Side-chain swaps in a minibinder against an isochorismatase-like domain

The target surface covered by the modelled binder was a patch of helices, adjoining loops and a little strand, where hydrophobic side chains lay among polar and charged ones. It belonged to an isochorismatase-like domain-containing protein, and the binder was a helical minibinder of 69 residues. All structures and effects on binding described here were computed, not measured.

Target sequence: MAVLARPRPGAQNSASATPKPLPRSLAMKQALIVIDVQESFRHRPFWDDSELPAFLAQVQALIDGCRQRDIPVLQVFHVNAANDPASPFAPASGHVVALRELRIAPTAVFRKTVHSSLYARDEAGHTLHDWLLEHGVGEIIVCGIRTEQCCETTTRHASDAGFKVRFALDATLTFAMRAASGKTYTPAEIRERTELVLQDRFAQVLPAAAALAA

Starting binder sequence: VSYRYRRLFRRVLRAIRAGDDEAIAELYREVRRAYRRFRDSADNPRLRRLLRAMLRILLRAMLRRARQQ

The predicted pose of the binder on its target:
């Protein structure tokens, strides 16, 4: 006859409100998302390669560091859906390939026609979002082109979708932009503004050197 | 959507409501297996959407727990 206790000898279900540690099988996994680091951008009127060497050094360090840690490296390409060879983002142009300076052996490759990489699809038609869910990824590391466009959009979307985001700010590239006021904003000013709006709301914004820390 | 998978969804919702991390982990693996079985099937778009929704809410529950620690 059960006298006092609920069933479950040895399994204590009447413990305090203290949350249990997450089981090891649920340990959060990471993935690196390399966004739109592609030759197509060289053919855009706004292209400026003055920051390219520093940017590529940081992206390459992330790729290499993730490989050493068995963190998946997911490559995303932006494509023009019309496939007009006059567009450098059309696959028919031959420019939808990694920047020539980049050494990357991706775990998986995705293509998108919109800003958020979560909508990007692999050859089987599976979205990046579904890939992350299926592989138990809880945190993404964001790098690529452009800081305030696809990188920021992907970050905001991923945060709303329930992922933790590390935004590797110096592993993103952008270009000068002229406002309607006539002021030209430098890449550094744009990165500062992107950090301002993302930090502690959508992402942990940090240098690439710190993005792989536990 | 079959009766089996509607019952699975109810189990998912109960585990999340209870905050039962062990059940959440087990259900995540079960739902992932089912999703892999049906992810390429053209004949089951409603089932794929349901399984994807279950994966999403299970992963969110696990992430919420990790943030609290």
């Amino acid at each position: 006859m059960a006298v006092l206790a609920r069933p479950r000898p040895g399994a204590q279900n009447s413990a305090s409100a203290t949350p249990k540690p997450l089981p090891r099988s649920l340990a959060m996994k990471q993935a690196l998302i390399v966004i739109d680091v592609q030759e197509s951008f060289r053919h855009r009127p706004f292209w400026d390669d003055s920051e390219l060497p520093a940017f590529l050094a940081q992206v390459q360090a992330l790729i290499d560091g993730c490989r050493q840690r068995d963190i998946p490296v997911l490559q995303v390409f932006h494509v023009n859906a019309a496939n007009d060879p006059a567009s450098p983002f059309a696959p028919a142009s031959g420019h939808v390939v990694a920047l020539r300076e980049l050494r990357i052996a991706p775990t998986a490759v995705f293509r998108k026609t919109v800003h958020s990489s979560l909508y990007a699809r692999d050859e089987a038609g599976h979205t990046l979002h579904d890939w992350l869910l299926e592989h138990g990824v809880g945190e993404i590391i964001v790098c690529g082109i452009r800081t305030e466009q696809c990188c920021e959009t992907t970050t905001r979307h991923a945060s709303d979708a329930g992922f933790k985001v590390r935004f590797a700010l110096d592993a993103t590239l952008t270009f000068a932009m002229r406002a309607a006021s006539g002021k030209t904003y430098t890449p550094a000013e744009i990165r500062e503004r992107t950090e301002l709006v993302l930090q502690d709301r959508f992402a942990q914004v940090l240098p690439a050197a710190a993005a792989l820390a536990a | 959507v079959s009766y089996r998978y509607r019952r699975l969804f109810r189990r998912v919702l109960r585990a999340i409501r209870a905050g039962d991390d062990e059940a959440i982990a087990e259900l995540y693996r079960e739902v992932r297996r089912a999703y892999r079985r049906f992810r390429d099937s053209a004949d089951n778009p409603r089932l794929r959407r349901l399984l994807r929704a279950m994966l999403r809410i299970l992963l969110r529950a696990m992430l919420r727990r990790a943030r609290q620690q």

Each mutant was made from, and compared with, the best design so far, called the reference. The first reference was the starting binder, which could not be placed on the target with confidence.

Following the swap of glutamine 68 to alanine, in helix 3, the binder was predicted to bind about as tightly as the reference. The alanine made no consistent contact with the target, and the swap was not kept.

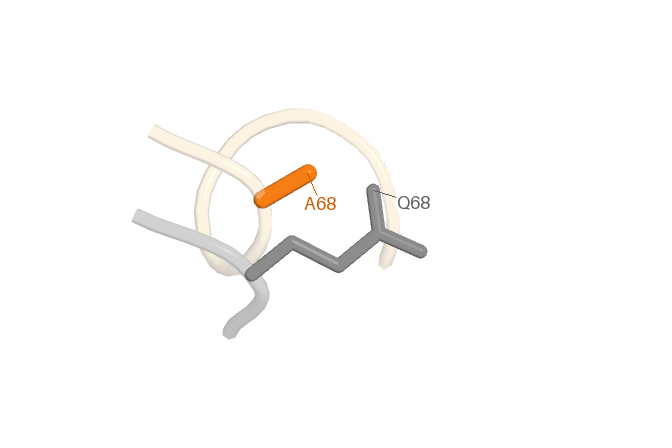
Glutamine 68 to alanine, with the old binder overlaid on the new pose, the old side chain gray and the new one orange; target residues, blue in other close-ups, are too distant to appear. These views use one predicted model apiece and draw its polar contacts as dashes; some don't hold up in repeat predictions, and the text doesn't count them.

What arginine 32 to serine and arginine 36 to asparagine did together, in the prediction, was reduce binding. Helix 2 lost two positive charges, but without a reliable pose the result could not be traced to contacts.

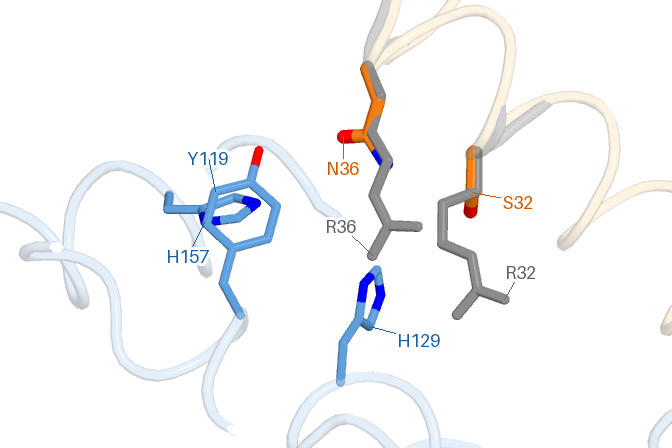
Arginine 32 to serine and arginine 36 to asparagine, with the old binder overlaid on the new pose, near target Tyr119, His129 and His157.

The expected effect of arginine 39 to histidine in helix 2, with leucine 59 to tyrosine and arginine 65 to tyrosine in helix 3, was weaker binding. Three ring-bearing side chains came in, and the binder's placement stayed too uncertain to explain the loss.

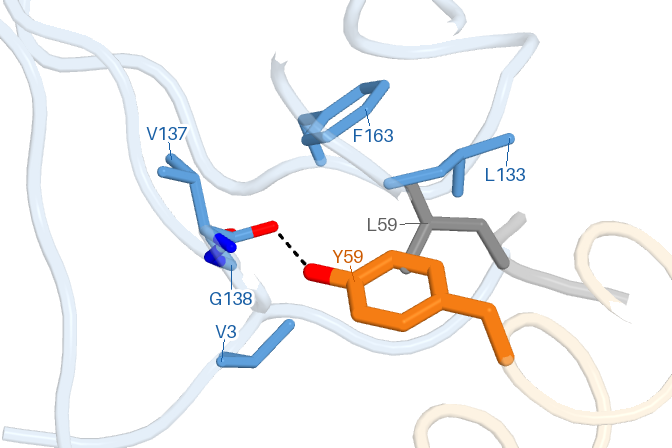
Leucine 59 to tyrosine, with target Leu133, Val137 and Phe163.

The binder bearing tyrosine 28 to threonine and arginine 32 to asparagine was predicted to hold the target less well than the reference. Both swaps shortened side chains on helix 2, but there were no dependable contacts to compare.

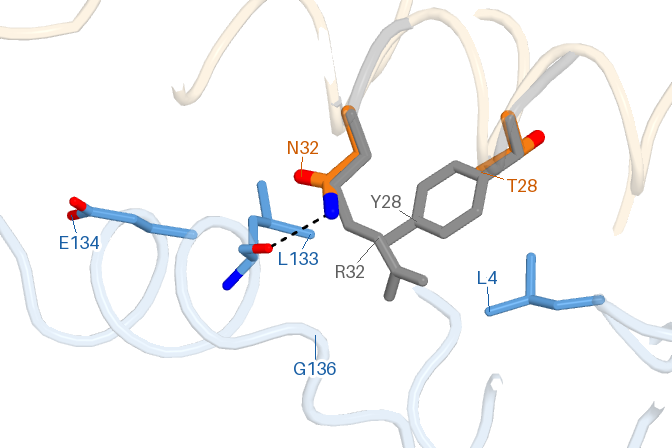
Tyrosine 28 to threonine and arginine 32 to asparagine, with the old binder overlaid on the new pose, near target Leu133, Glu134 and Gly136.

The arginine 29 to proline mutant bound less tightly than the reference in the model. Its pose was unresolved, although proline lacks a backbone amide hydrogen and may have disturbed helix 2.

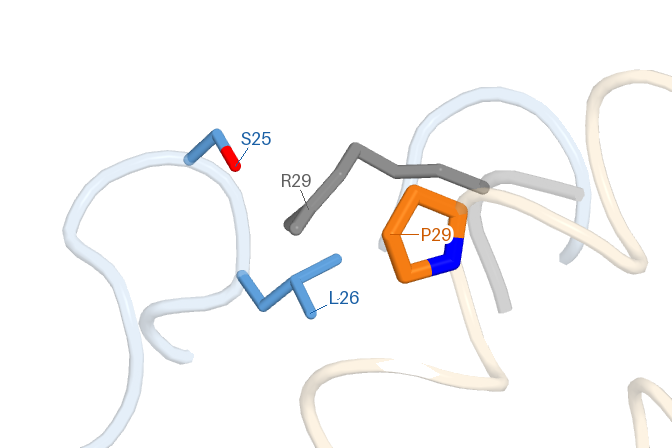
Arginine 29 to proline, with target Ser25 and Leu26.

For arginine 36 to tyrosine with arginine 52 to lysine, computed binding strength was lower than for the reference. The first swap removed a charge from helix 2 and the second conserved one on helix 3. No trustworthy pose showed which mattered.

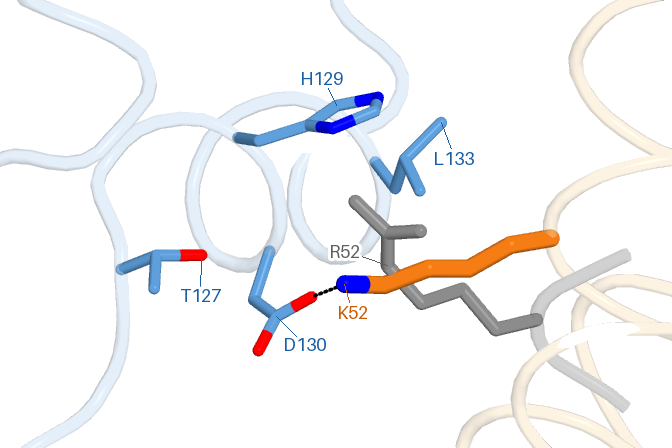
Arginine 52 to lysine, with target His129, Asp130 and Leu133.

Following alanine 25 to valine, tyrosine 28 to phenylalanine and arginine 32 to alanine, the binder was expected to bind less tightly. Helix 2 became more hydrophobic, yet the binder still had no well-defined position on the target.

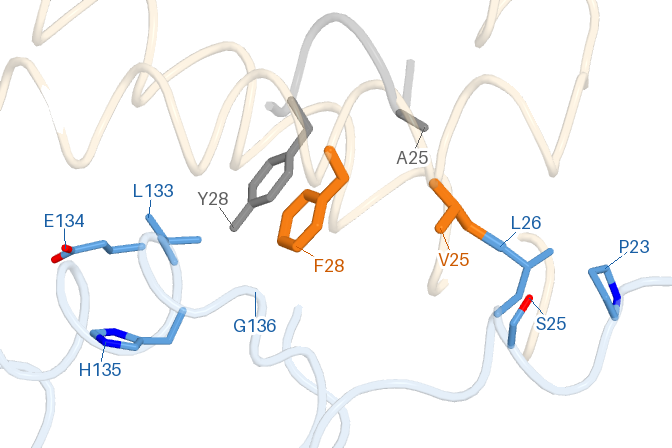
Alanine 25 to valine and tyrosine 28 to phenylalanine, with target Leu26, Leu133, Glu134 and Gly136.

What leucine 59 to histidine did was greatly boost predicted binding, and this mutant became the reference. A confident pose now appeared, in which His59 on helix 3 lay against target Leu133 and Phe163 and hydrogen-bonded to the backbone of target Val137. Leucine offers only a nonpolar side chain, whereas histidine can both pack and form a directional bond, which probably helped fix the binder in place.

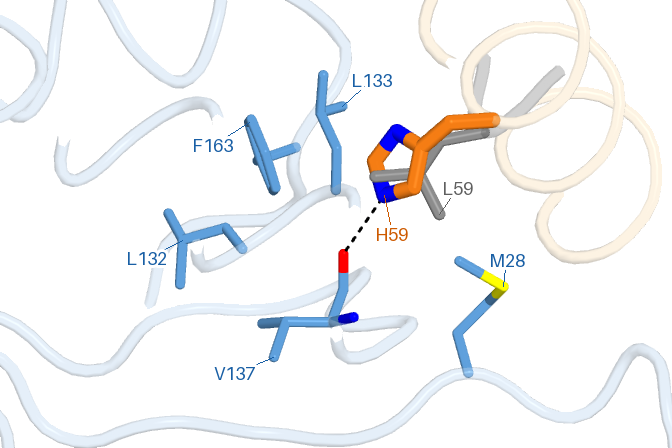
Leucine 59 to histidine, with target Leu133, Val137 and Phe163.

The expected effect of arginine 32 to asparagine with leucine 55 to alanine was much weaker binding. Asn32 still touched target Glu134, but Ala55 on helix 3 hardly reached target Leu133, against which the leucine had rested. Binder Tyr35 gained contact with target Glu134, while binder Tyr28 lost its hydrogen bond to that residue and Arg36 its packing there. Binder Ala25 also parted from target Leu26. Poorer hydrophobic packing was a plausible cause, though the swaps were not tested separately.

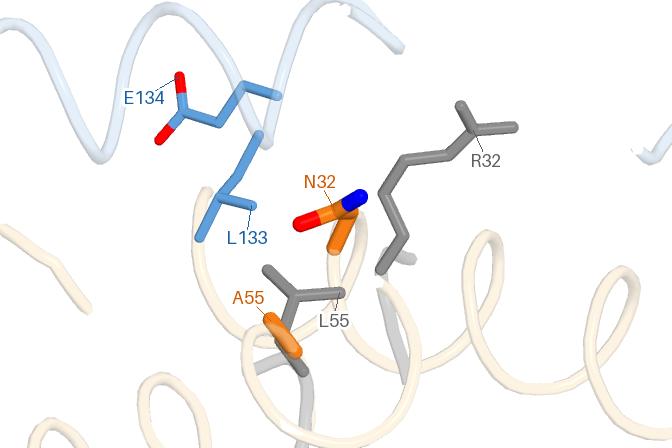
Arginine 32 to asparagine and leucine 55 to alanine, with target Leu133 and Glu134.

The binder bearing alanine 25 to valine and leucine 63 to valine was predicted to hold the target better than the reference, and replaced it. Val25 on helix 2 kept the contact with target Leu26, offering it a larger nonpolar group. Val63 on helix 3 stayed against target Met28 and Gly138 but no longer reached Gly162. Elsewhere, binder Tyr35 gained a hydrogen bond to target Asp130, and binder Arg67 met target Lys164. The helices may have seated better, but neither swap could be credited alone.

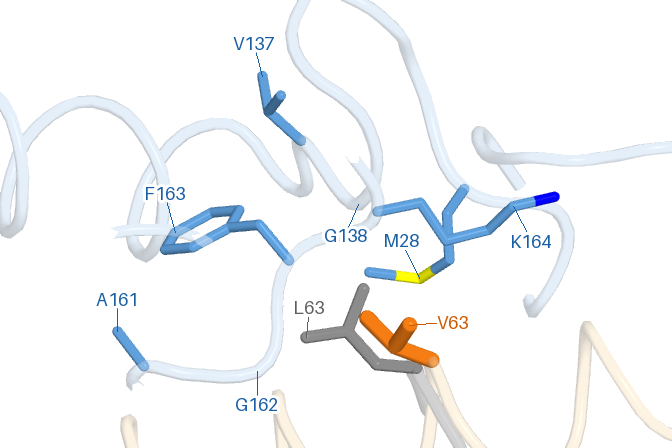
Leucine 63 to valine, with target Met28, Gly138 and Gly162.

The tyrosine 28 to histidine mutant bound far less tightly than the reference in the model. From helix 2, the tyrosine had hydrogen-bonded to the backbone of target Leu133, Glu134 and Gly136, whereas histidine only grazed Leu133 and Gly136. It was probably too short to reach the backbone where this target helix gave way to a loop. Binder Asp21 and Arg29 also lost contacts with target Leu22 and Ser25, respectively, and new packing elsewhere did not compensate.

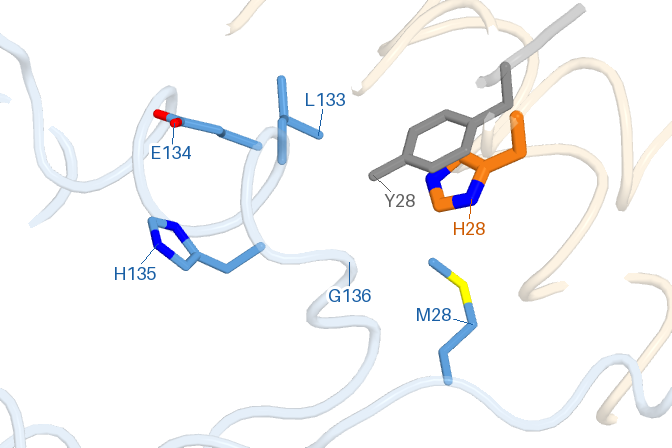
Tyrosine 28 to histidine, with target Leu133, Glu134 and Gly136.

For methionine 62 to glutamine, in helix 3, computed binding strength was lower than for the reference. Both side chains lay against target Leu26 and Met28, suggesting that a polar amide suited this hydrophobic patch less well than methionine's thioether.

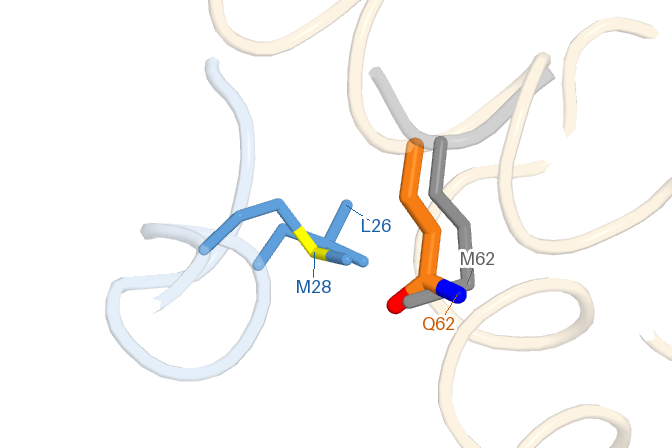
Methionine 62 to glutamine, with target Leu26 and Met28.

Following tyrosine 28 to phenylalanine and arginine 36 to histidine, the binder was predicted to bind much less tightly. Phe28 rested on target Gly136 but, lacking the hydroxyl, made none of the tyrosine's bonds to the target backbone. His36 scarcely reached target Glu134, with which the arginine had packed and formed a salt bridge. Either loss on helix 2 could have contributed.

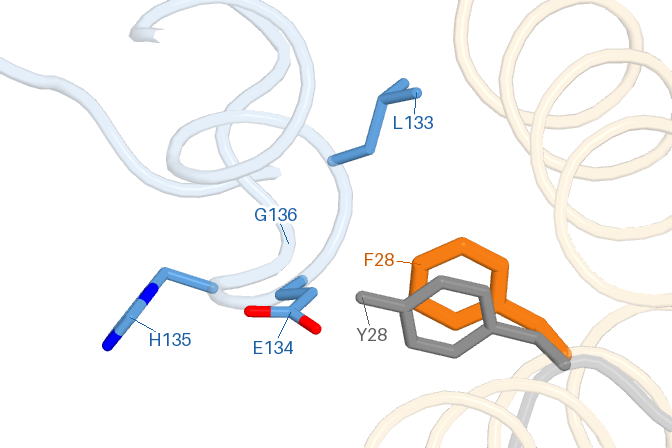
Tyrosine 28 to phenylalanine, with target Leu133, Glu134 and Gly136.

What aspartate 40 to glutamate and histidine 59 to phenylalanine did was sharply reduce modelled binding. In a binder loop, Asp40 had hydrogen-bonded to target His126, while the longer Glu40 only brushed that residue and Ala124. Phe59 packed against target Leu133, Gly138, Gly162 and Phe163 but could not bond to the Val137 backbone. Binder Tyr28 also lost its bonds to target Glu134 and Gly136. Broader packing apparently did not make up for the missing hydrogen bonds.

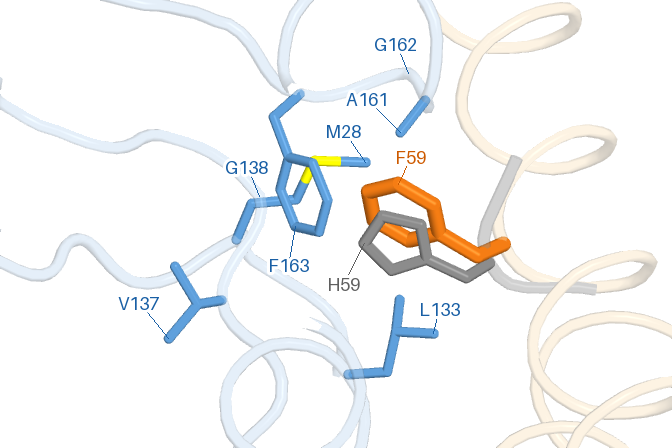
Histidine 59 to phenylalanine, with target Leu133, Val137, Gly138, Gly162 and Phe163.

The expected effect of arginine 56 to valine, arginine 67 to glutamine and glutamine 68 to alanine, all in helix 3, was stronger binding, and this mutant became the reference. Arg56 had grazed target His129 and Leu133, and Val56 grazed only Leu133. Gln67 kept the contact with target Lys164, and position 68 still had no lasting partner. Binder Tyr35 gained packing against target Asp130 and Glu134, binder Arg52 traded packing on target Asp130 for a hydrogen bond to His129, and binder Asp21 left target Leu22. Removing a positive charge beside the target lysine may have helped, but that swap was not isolated.

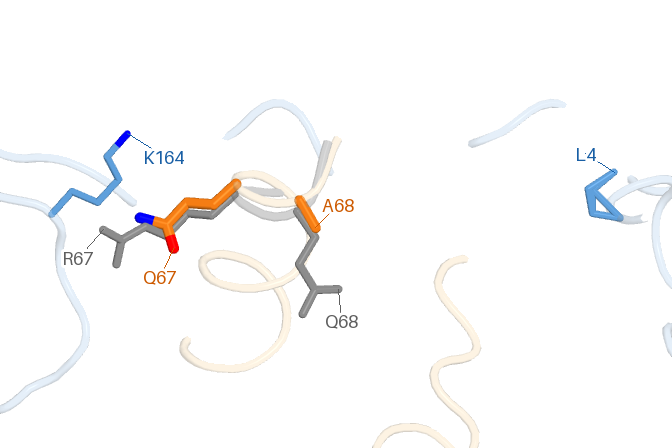
Arginine 67 to glutamine and glutamine 68 to alanine, with the old binder overlaid on the new pose, near target Leu4 and Lys164.

The binder bearing glutamine 67 to asparagine was predicted to hold the target about as well as the reference, which was retained. Both amides lay against target Lys164, so a small change in length seemed tolerable at this end of helix 3.

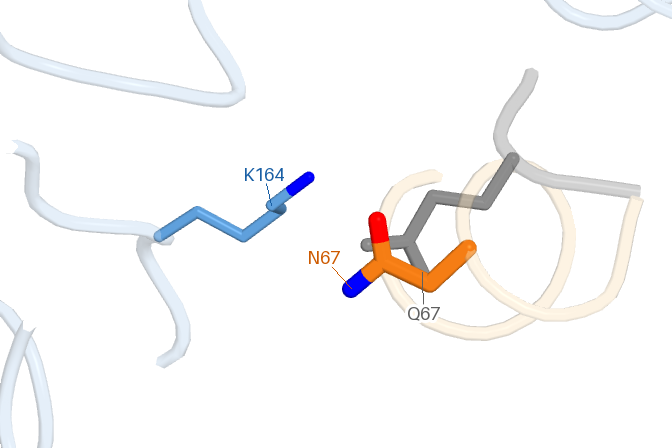
Glutamine 67 to asparagine, with target Lys164.

The mutant combining arginine 36 to histidine with methionine 62 to lysine bound far less tightly than the reference in the model. His36 barely met target Glu134, losing the arginine's salt bridge, packing and hydrogen bond to its backbone. Lys62 stayed against target Leu26 and Met28 but brought a charge to that nonpolar patch. Binder Tyr28 also lost its bonds to target Glu134 and Gly136. Both swaps were plausibly harmful, though their shares were unknown.

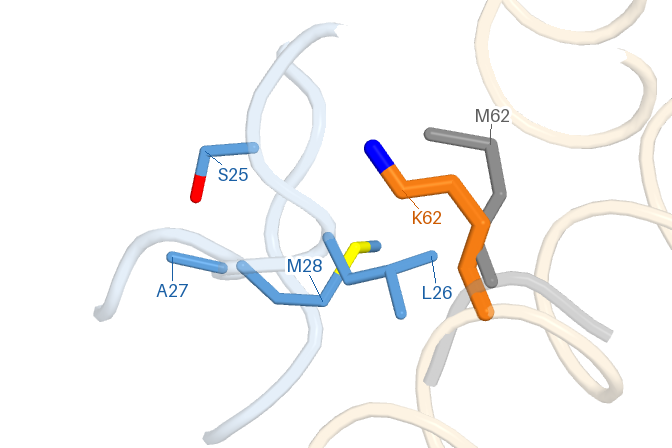
Methionine 62 to lysine, with target Leu26 and Met28.

The best design overall carried alanine 25 to valine, arginine 56 to valine, leucine 59 to histidine, leucine 63 to valine, arginine 67 to glutamine and glutamine 68 to alanine. Its interface was modelled with confidence, and its predicted binding was far stronger than that of the starting binder.

Final binder sequence: VSYRYRRLFRRVLRAIRAGDDEAIVELYREVRRAYRRFRDSADNPRLRRLLRAMLVILHRAMVRRAQAQ

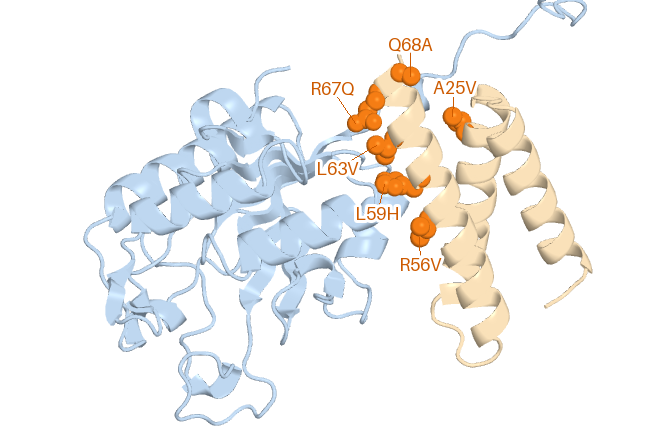
The whole final complex, with the target pale blue, the binder pale orange and the side chains that differ from the start as orange spheres.

Against this target, the predictions favored a binder whose helices 2 and 3 hydrogen-bonded to the target backbone between Leu133 and Val137. Single swaps gave the clearest support to histidine at binder position 59 and tyrosine at 28, each a ring with a suitably placed polar group. Around these, the favored design used nonpolar side chains: Leu55 on target Leu133, and Val25, Met62 and Val63 over the patch formed by target Leu26 and Met28. Binder Tyr35 and the arginines at 32, 36, 39 and 52 engaged the target's acidic Asp130 and Glu134, although none was tested alone. Either neutral amide served at position 67, beside target Lys164. The predictions disfavored histidine at 28, a polar residue at 62 and proline at 29. On the less direct evidence of combined swaps, they also argued against phenylalanine at 28 or 59, alanine at 55 and the loss of arginine at 32 or 36.